Biochemist: How does a small helical binder cover a surface that mixes greasy side chains, which favor burial, with polar groups, which need partners once water is displaced? The target is a bacterial TIGR00725 family protein.

Its sequence is: MLGRTMSRIIQVVVIGNNFASPGDKKLAYETGKIIGESGALLITGGKQGVMKHSSRGAKDVGGLVLSILPDSGLEDANEYSDFVIPTGIGYARNLVNVLAGDLVVAIGGGAGTLSELAYAWQFDKLIFAFTCSGWSQQLAERKKVDDKRKKEIISIDTMDDFERQYFDWLNSMIKKGHTTIQSKIHK

The starting 66-residue minibinder is: SEYRKFEGKGLKAYLEYLEEKSQDALNIFISFVAEAPSSAADKAEQQQIIKDRRALIEAFRRAAQQ

Here is the predicted structure of the unmutated complex.
């Protein structure tokens, strides 16, 4: 085959505050655009703030979005969701969200985001954490939650830094045999 | 993946692993929120997170016993 292997689509989880500052909304949007352009599946909690604006960014460039909700209804997802899983398990949904990612990207965030970062750490996920605000900033500065794993949290200072590190990682995943969505434009 | 570490040991062992990791993650969360200033709204959200995550941990525990 033309460089493709039998493997699944690369999945990137974006986490962040339901009530995001204008700056965090802008970072979320640009992050979502990059993920969507790359052809990875964007996964979020399907709600507002960072989740909504990263989803909007992916949709604006023809990317696909999976929303994993704490709620029980399909209609509870924001309008930028292509696929919706209404788990109905409240904040326990954060485990499902984190486990779904090959990469977890954190943009700011409060208690819900911290709980997802704790899962991501314990389940040995690669974590990109923006230094912009909130718990993503604090954990990016610490680099480690504890000494129980070697892989540090990767600090992301700017969108240029995100793009460079994201594509380095994405290309490594492709070399390992994972794939991206080849075409998502139906116009 | 984490699931492959338990290949040959059965579903029970994997469910016990999920319970343990989820409890450790909850303990991390509790310790960090205890160190940080928080509003009344933040505290309410924190308590709901703890409640929902304890329910999930119990679900793993029950499933491992079946």
């Amino acid at each position: 085959m033309l460089g493709r292997t039998m493997s699944r689509i690369i999945q990137v989880v974006v986490i962040g505050n339901n009530f995001a500052s204008p700056g965090d909304k802008k970072l979320a949007y640009e992050t979502g655009k990059i993920i969507g352009e790359s052809g990875a599946l964007l996964i979020t909690g399907g709600k507002q703030g960072v989740m909504k604006h990263s989803s909007r960014g992916a949709k604006d460039v023809g990317g696909l979005v999976l929303s994993i909700l704490p709620d029980s209804g399909l209609e509870d997802a924001n309008e930028y969701s292509d696929f919706v899983i209404p788990t109905g398990i409240g904040y326990a949904r954060n485990l499902v969200n984190v486990l779904a990612g090959d990469l977890v990207v954190a943009i700011g965030g409060g208690a819900g985001t911290l709980s997802e970062l704790a899962y991501a750490w314990q389940f040995d996920k690669l974590i990109f954490a923006f230094t912009c605000s909130g718990w993503s900033q604090q954990l990016a500065e610490r680099k480690k939650v504890d000494d129980k794993r070697k892989k540090e949290i990767i600090s992301i200072d700017t969108m240029d830094d995100f793009e460079r590190q994201y594509f380095d990682w994405l290309n490594s995943m492709i070399k390992k045999g994972h794939t991206t969505i080849q075409s998502k434009i139906h116009k | 993946s984490e699931y492959r570490k338990f290949e040959g040991k059965g579903l029970k062992a994997y469910l016990e692993y999920l319970e343990e990791k989820s409890q450790d993650a909850l303990n991390i969360f509790i310790s960090f929120v205890a160190e940080a200033p928080s509003s009344a709204a933040d505290k309410a959200e924190q308590q709901q997170i703890i409640k929902d995550r304890r329910a999930l941990i119990e679900a793993f525990r029950r499933a491992a016993q079946q």

Structural biologist: Every structure and outcome here is a model's prediction, untested by experiment. Mutations are always in the binder, and the partners they touch belong to the target. Each mutant is compared with the parent, the best design so far.

Biochemist: Take serine 22 to alanine, phenylalanine 32 to tryptophan and aspartate 52 to isoleucine. Ser22 grazes the target, Phe32 lies against Leu114, Trp135, Leu139, Arg142 and Val145, and Asp52 hydrogen-bonds to Tyr91's backbone. Briefly, how does binding change?

Structural biologist: Predicted binding erodes sharply, and no reliable complex emerges. Crowding at 32 or loss of the backbone bond could be responsible.

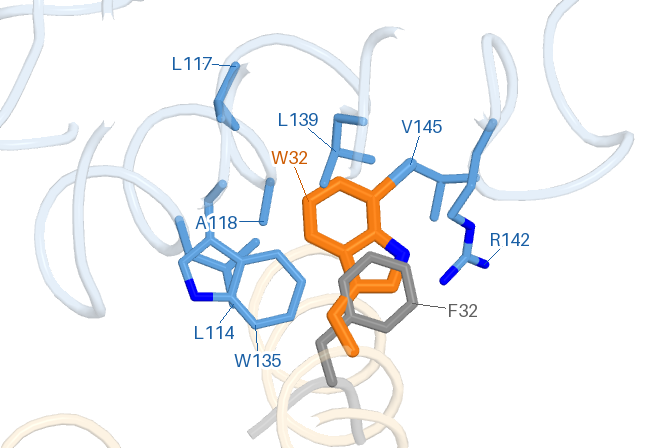
Phenylalanine 32 to tryptophan near Leu114, Trp135 and Leu139, with the old side chain gray, the new one orange and target residues blue. Throughout, dashed lines are the polar contacts of just the one model drawn; the discussion ignores those that don't recur across predictions.

Biochemist: Glu2 only brushes Phe123, and Gln46 Ala111. Do glutamate 2 to aspartate and glutamine 46 to serine make a weaker binder?

Structural biologist: No, predicted binding is about the same. Both replacements stay at the fringe, which probably explains it.

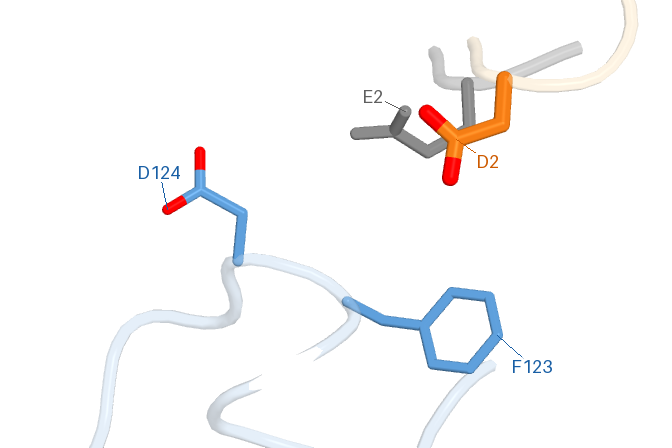
Glutamate 2 to aspartate beside target Phe123 and Asp124.

Biochemist: Consider tyrosine 3 to arginine, lysine 21 to asparagine and alanine 40 to proline. Only Lys21, on helix 2, has a steady partner, Phe123. Is it true that binding would be unaffected?

Structural biologist: No, it is predicted to rise, and this becomes the parent. Asn21 keeps Phe123 and hydrogen-bonds to Gln122. Elsewhere, binder Arg53 gains a bond to Ser115, while Ile28 leaves Gln122. Pairing the two amides plausibly helps, though the mutations come together.

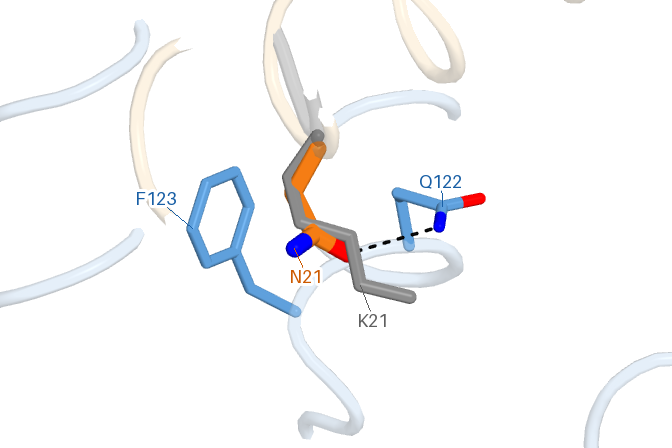
Lysine 21 to asparagine beside target Gln122 and Phe123.

Biochemist: Tyr17 and Leu18 both rest on Phe123. With tyrosine 17 to lysine and leucine 18 to isoleucine, does the binder hold on any differently?

Structural biologist: Yes, it loses hold in the model. Ile18 still reaches Phe123, but Lys17 has no lasting contact, so that hydrophobic ring is probably less well covered.

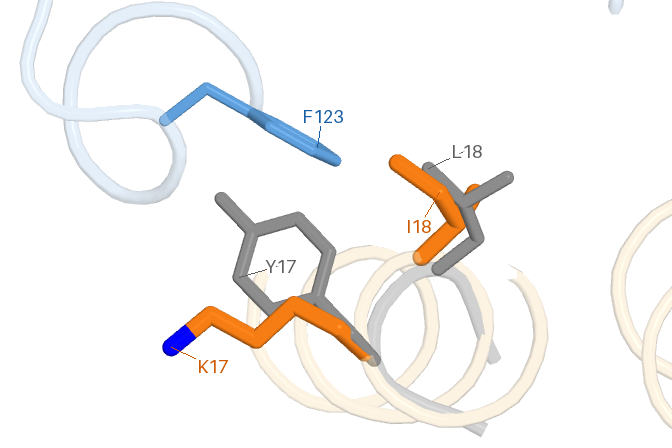
Tyrosine 17 to lysine and leucine 18 to isoleucine around target Phe123.

Biochemist: Phe29 sits on Ala111, Leu114 and Ser115, Ile49 meets Tyr91 and Ala111, and Ser22 skims Tyr119. Tell me plainly whether serine 22 to asparagine, phenylalanine 29 to tyrosine and isoleucine 49 to valine help or harm.

Structural biologist: They harm predicted binding greatly, despite new contacts that include an Asn22 hydrogen bond to Tyr119. Tyr29 keeps the same neighbors, while Val49 loses Ala111. Burying a hydroxyl at 29 or thinning the packing at 49 may outweigh the gains.

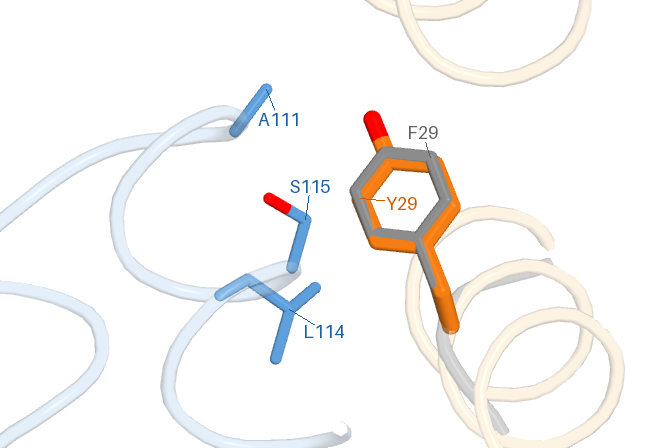
Phenylalanine 29 to tyrosine against target Ala111, Leu114 and Ser115.

Biochemist: On helix 3, Asp52 touches Gly90 and bonds to Tyr91's backbone, while Phe60 covers Leu95. What do aspartate 52 to glutamate and phenylalanine 60 to glutamine do?

Structural biologist: They erode predicted binding severely, leaving the binder's placement uncertain. The longer acid may miss the backbone, and glutamine is probably a poor cover for leucine.

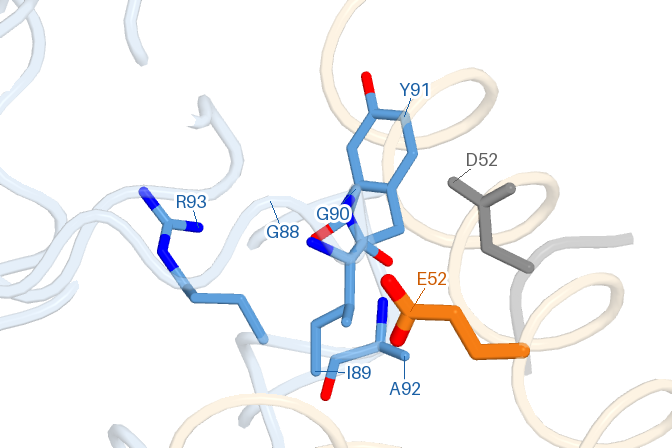
Aspartate 52 to glutamate near target Gly90, Tyr91 and Ala92, with the mutant laid onto the parent's pose.

Biochemist: Ala25 nestles among Ala118, Tyr119 and Gln122, Phe32 faces the Trp135 patch, and Ile49 meets Tyr91. Do alanine 25 to isoleucine, phenylalanine 32 to tyrosine and isoleucine 49 to valine weaken binding?

Structural biologist: Yes, it is predicted to be far weaker, without a trustworthy docking arrangement. Isoleucine may overfill the space at 25, although Val49 also appears in an earlier large loss.

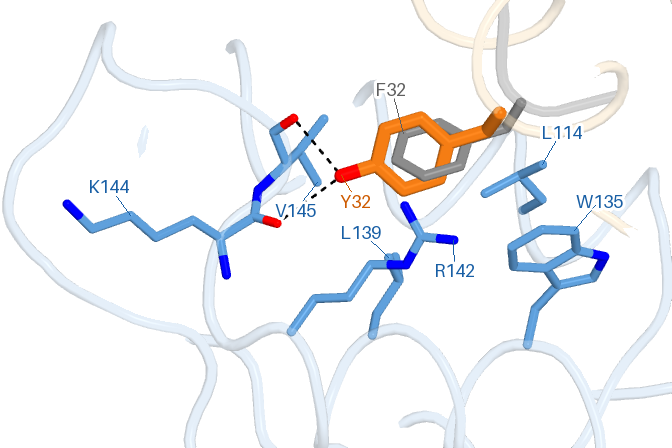
Phenylalanine 32 to tyrosine near target Leu114, Trp135 and Arg142.

Biochemist: Lys5 has no regular partner, while Phe32 spans that patch from Leu114 to Val145. Would lysine 5 to arginine and phenylalanine 32 to leucine leave binding unaffected?

Structural biologist: No, computed binding rises, and both carry forward. Arg5 grazes Asp124, and Leu32 keeps just Leu114 and Trp135. Binder Glu35 gains a salt bridge to Arg142, and Glu45 reaches Ala111. Perhaps the smaller leucine lets its neighbors settle better.

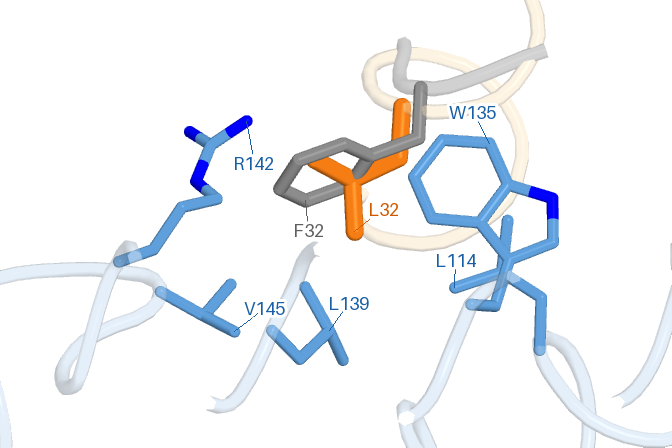
Phenylalanine 32 to leucine near target Leu114, Trp135 and Arg142.

Biochemist: Arg53 hydrogen-bonds to Ser115 and Tyr119, Ser22 is marginal, and Asp42 lacks a stable contact. If we swap in serine 22 to alanine, aspartate 42 to glutamate and arginine 53 to alanine, does the hold change?

Structural biologist: Yes, it is predicted to hold better, making this the parent. Both alanines only skim the target, and Glu42 remains unengaged. Binder Ala25 gains packing against Ala118, while Glu45 loses some against Tyr91. Arginine's bonds may not have repaid the cost of partly burying its charge, but its effect isn't isolated.

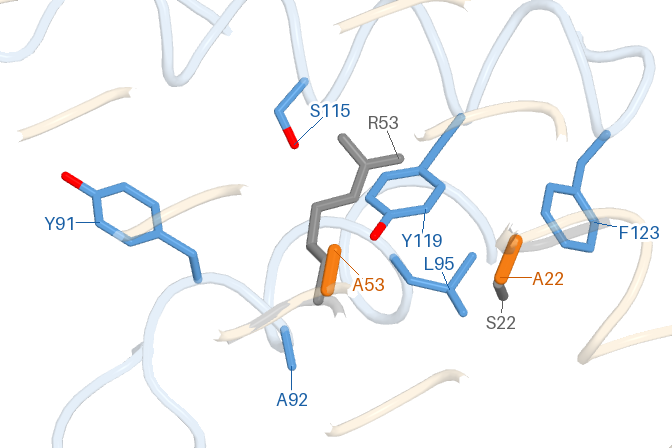
Arginine 53 to alanine and serine 22 to alanine near target Ser115, Tyr119 and Phe123.

Biochemist: Ala22 lightly touches Tyr119 and Phe123, and Phe29 covers Ala111, Leu114 and Ser115. Do alanine 22 to glutamate and phenylalanine 29 to leucine help or harm?

Structural biologist: They harm modelled binding badly, and the binder finds no convincing position. Losing the broad ring could leave a gap, or glutamate could push charge into a partly buried spot.

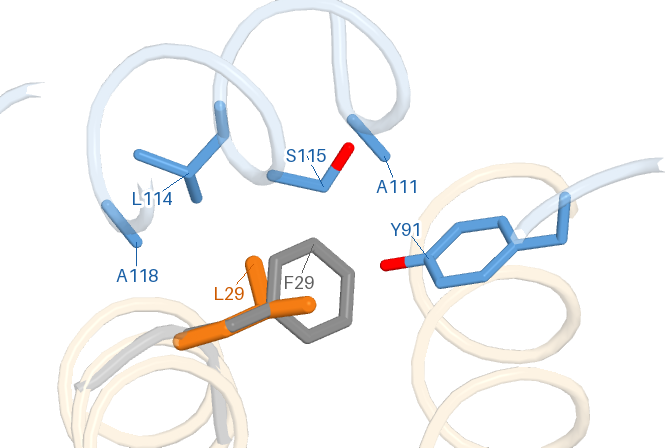
Phenylalanine 29 to leucine near target Ala111, Leu114 and Ser115.

Biochemist: Ala25 contacts Ala118, Tyr119 and Gln122, while Gln65 has no steady partner. Explain briefly what alanine 25 to serine and glutamine 65 to asparagine do.

Structural biologist: They leave predicted binding much as it is, so the parent stays. Ser25 retains Ala118 and Tyr119, and Asn65 stays free. Serine is presumably small enough to fit.

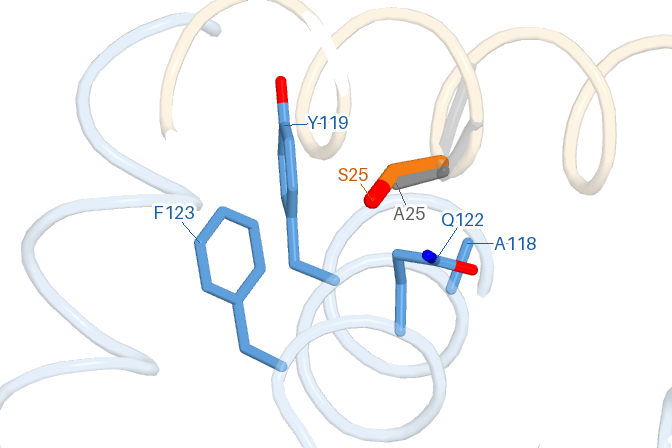
Alanine 25 to serine among target Ala118, Tyr119 and Gln122.

Biochemist: Glu35 pairs with Arg142, and Glu45 hydrogen-bonds to Tyr91. Do glutamate 35 to glutamine and glutamate 45 to aspartate make a weaker binder?

Structural biologist: No, expected binding is essentially unchanged. Gln35 hydrogen-bonds to Arg142, Asp45 scarcely reaches Tyr91, and binder Ala36 picks up Trp135. Neither the salt bridge nor the bond from 45 seems indispensable.

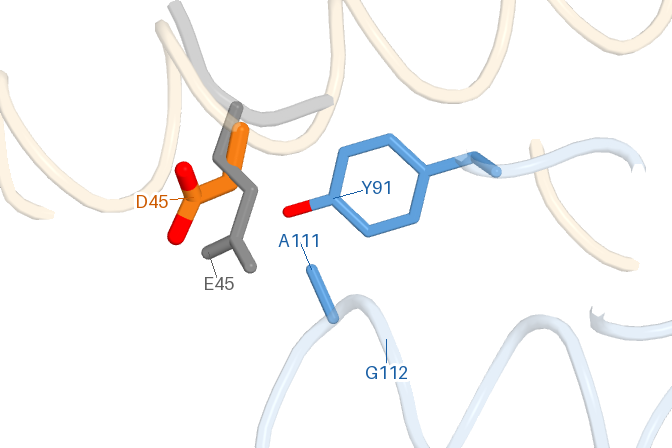
Glutamate 45 to aspartate near target Tyr91, Ala111 and Gly112.

Biochemist: Asn21 bonds to Gln122, Val33 brushes Leu114, and Ile49 lies against Tyr91 and Ala111. Is binding unaffected by asparagine 21 to glutamine, valine 33 to glycine and isoleucine 49 to glutamine?

Structural biologist: No, it is predicted to drop. Gln21 bonds to Gln122's backbone, Gly33 stays marginal, and Gln49 trades Ala111 for hydrogen bonds to Asn94 and Ser115. Those may not repay stripping water from the amide, and glycine may loosen helix 2.

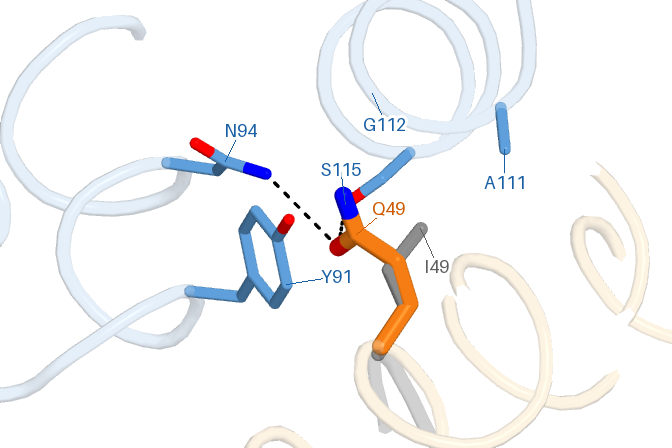
Isoleucine 49 to glutamine near target Tyr91, Asn94 and Ser115.

Biochemist: Leu32 meets Leu114 and Trp135, Glu45 bonds to Tyr91, and Leu56 covers Ala92 and Leu95. With leucine 32 to tryptophan, glutamate 45 to valine and leucine 56 to tryptophan, is the hold different?

Structural biologist: Yes, the predicted hold weakens. Trp32 leaves Leu114 and reaches Arg142, which loses its salt bridge with Glu35. Val45 rests on Tyr91, and Trp56 exchanges Leu95 for Ile89. The large rings probably fit less well than the leucines.

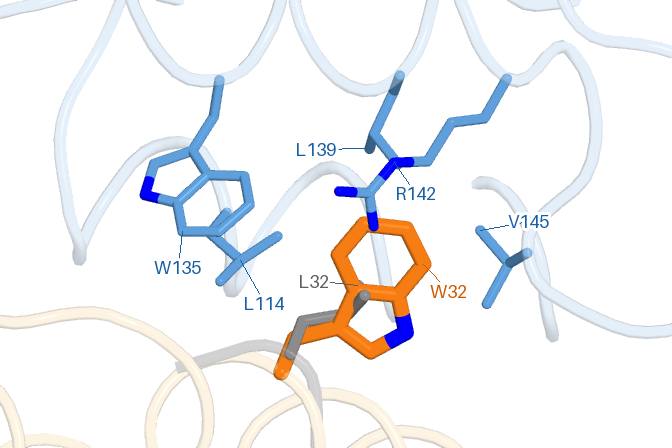
Leucine 32 to tryptophan near target Trp135, Leu139 and Arg142.

Biochemist: Ala25 sits against Ala118, Tyr119 and Gln122, Glu35 pairs with Arg142, and Glu45 with Tyr91. Plainly, do alanine 25 to valine, glutamate 35 to tyrosine and glutamate 45 to alanine help or harm?

Structural biologist: They harm predicted binding. Val25 keeps its neighbors, but Tyr35 disengages, Ala45 hardly touches, and binder Ile28 loses Ala118. Lost polar pairings or wedging by valine could outweigh the hydrogen bonds gained elsewhere.

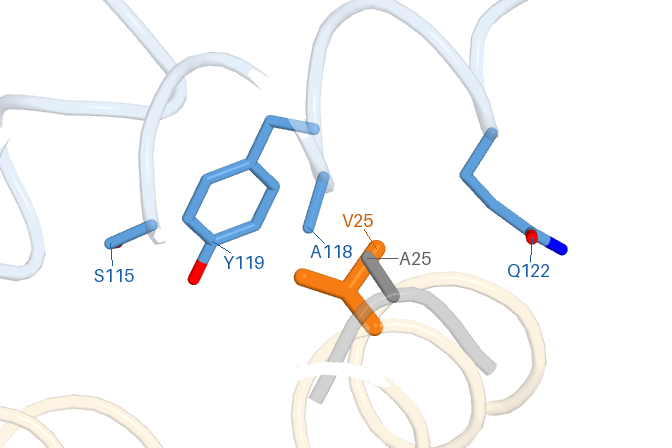
Alanine 25 to valine among target Ala118, Tyr119 and Gln122.

Biochemist: With Ala25 in that niche, Glu45 on Tyr91 and Leu56 on Ala92 and Leu95, how do alanine 25 to leucine, glutamate 45 to valine and leucine 56 to tyrosine change binding?

Structural biologist: They erode it heavily in the prediction, with no dependable complex to inspect. Overfilling position 25 would fit the other mutants there, though Tyr56 or Val45 may contribute.

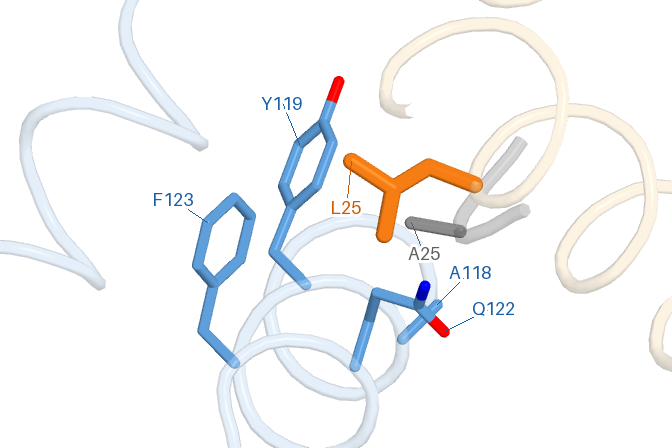
Alanine 25 to leucine among target Ala118, Tyr119 and Gln122.

Biochemist: Leu15 has no settled contact, Asn21 bonds to Gln122, and Ala22 grazes Tyr119 and Phe123. Do leucine 15 to phenylalanine, asparagine 21 to lysine and alanine 22 to serine weaken binding?

Structural biologist: No, computed binding is about the same. Phe15 stays unengaged, Ser22 is marginal, and Lys21 keeps only Phe123. That cautions against crediting the earlier gain to Asn21's hydrogen bond alone.

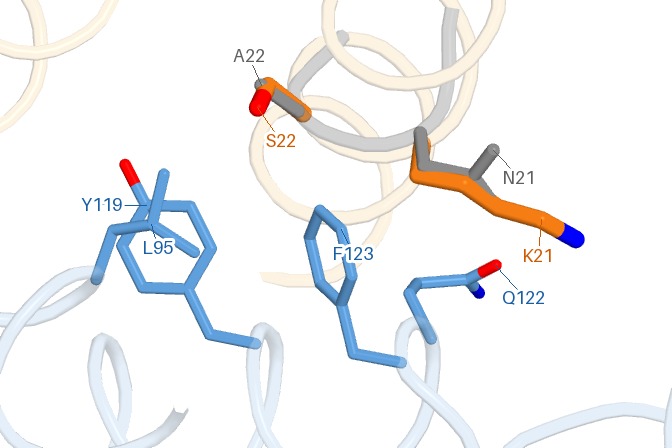
Asparagine 21 to lysine and alanine 22 to serine near target Tyr119, Gln122 and Phe123.

Biochemist: Which design is best overall?

Structural biologist: The current parent, predicted to bind far better than the start. It carries Arg3, Arg5, Asn21, Ala22, Leu32, Pro40, Glu42 and Ala53.

Its sequence is: SERRRFEGKGLKAYLEYLEENAQDALNIFISLVAEAPSSPAEKAEQQQIIKDARALIEAFRRAAQQ

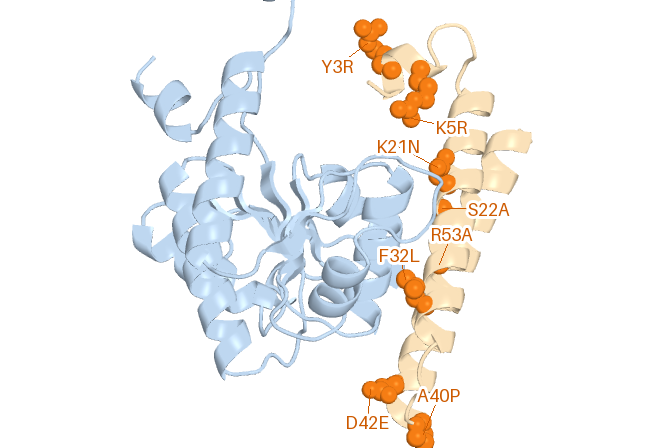
The final complex, with the target pale blue, the binder pale orange and side chains that differ from the start as orange spheres.

Biochemist: So what does this target want from a binder?

Structural biologist: The predictions favor closely fitted hydrophobic side chains on two helices, though grouped mutations make individual assignments tentative. On helix 2, that means Tyr17 and Leu18 over Phe123, alanine or serine at 25 against Ala118 and Tyr119, Ile28 on Ala118 and Val145, phenylalanine at 29 over Ala111 and Leu114, and leucine at 32 beside Trp135. On helix 3, it means Ile49 on Tyr91, Leu56 and Phe60 around Leu95, and alanine rather than arginine at 53.

Among polar contacts, they favor keeping Asp52 on Tyr91's backbone and glutamate or glutamine at 35 for Arg142, while 21 is more forgiving. They disfavor bulk at 25, large aromatics at 32 or 56, and polar replacements at 17, 29, 49 or 60, even in mutants that gain hydrogen bonds.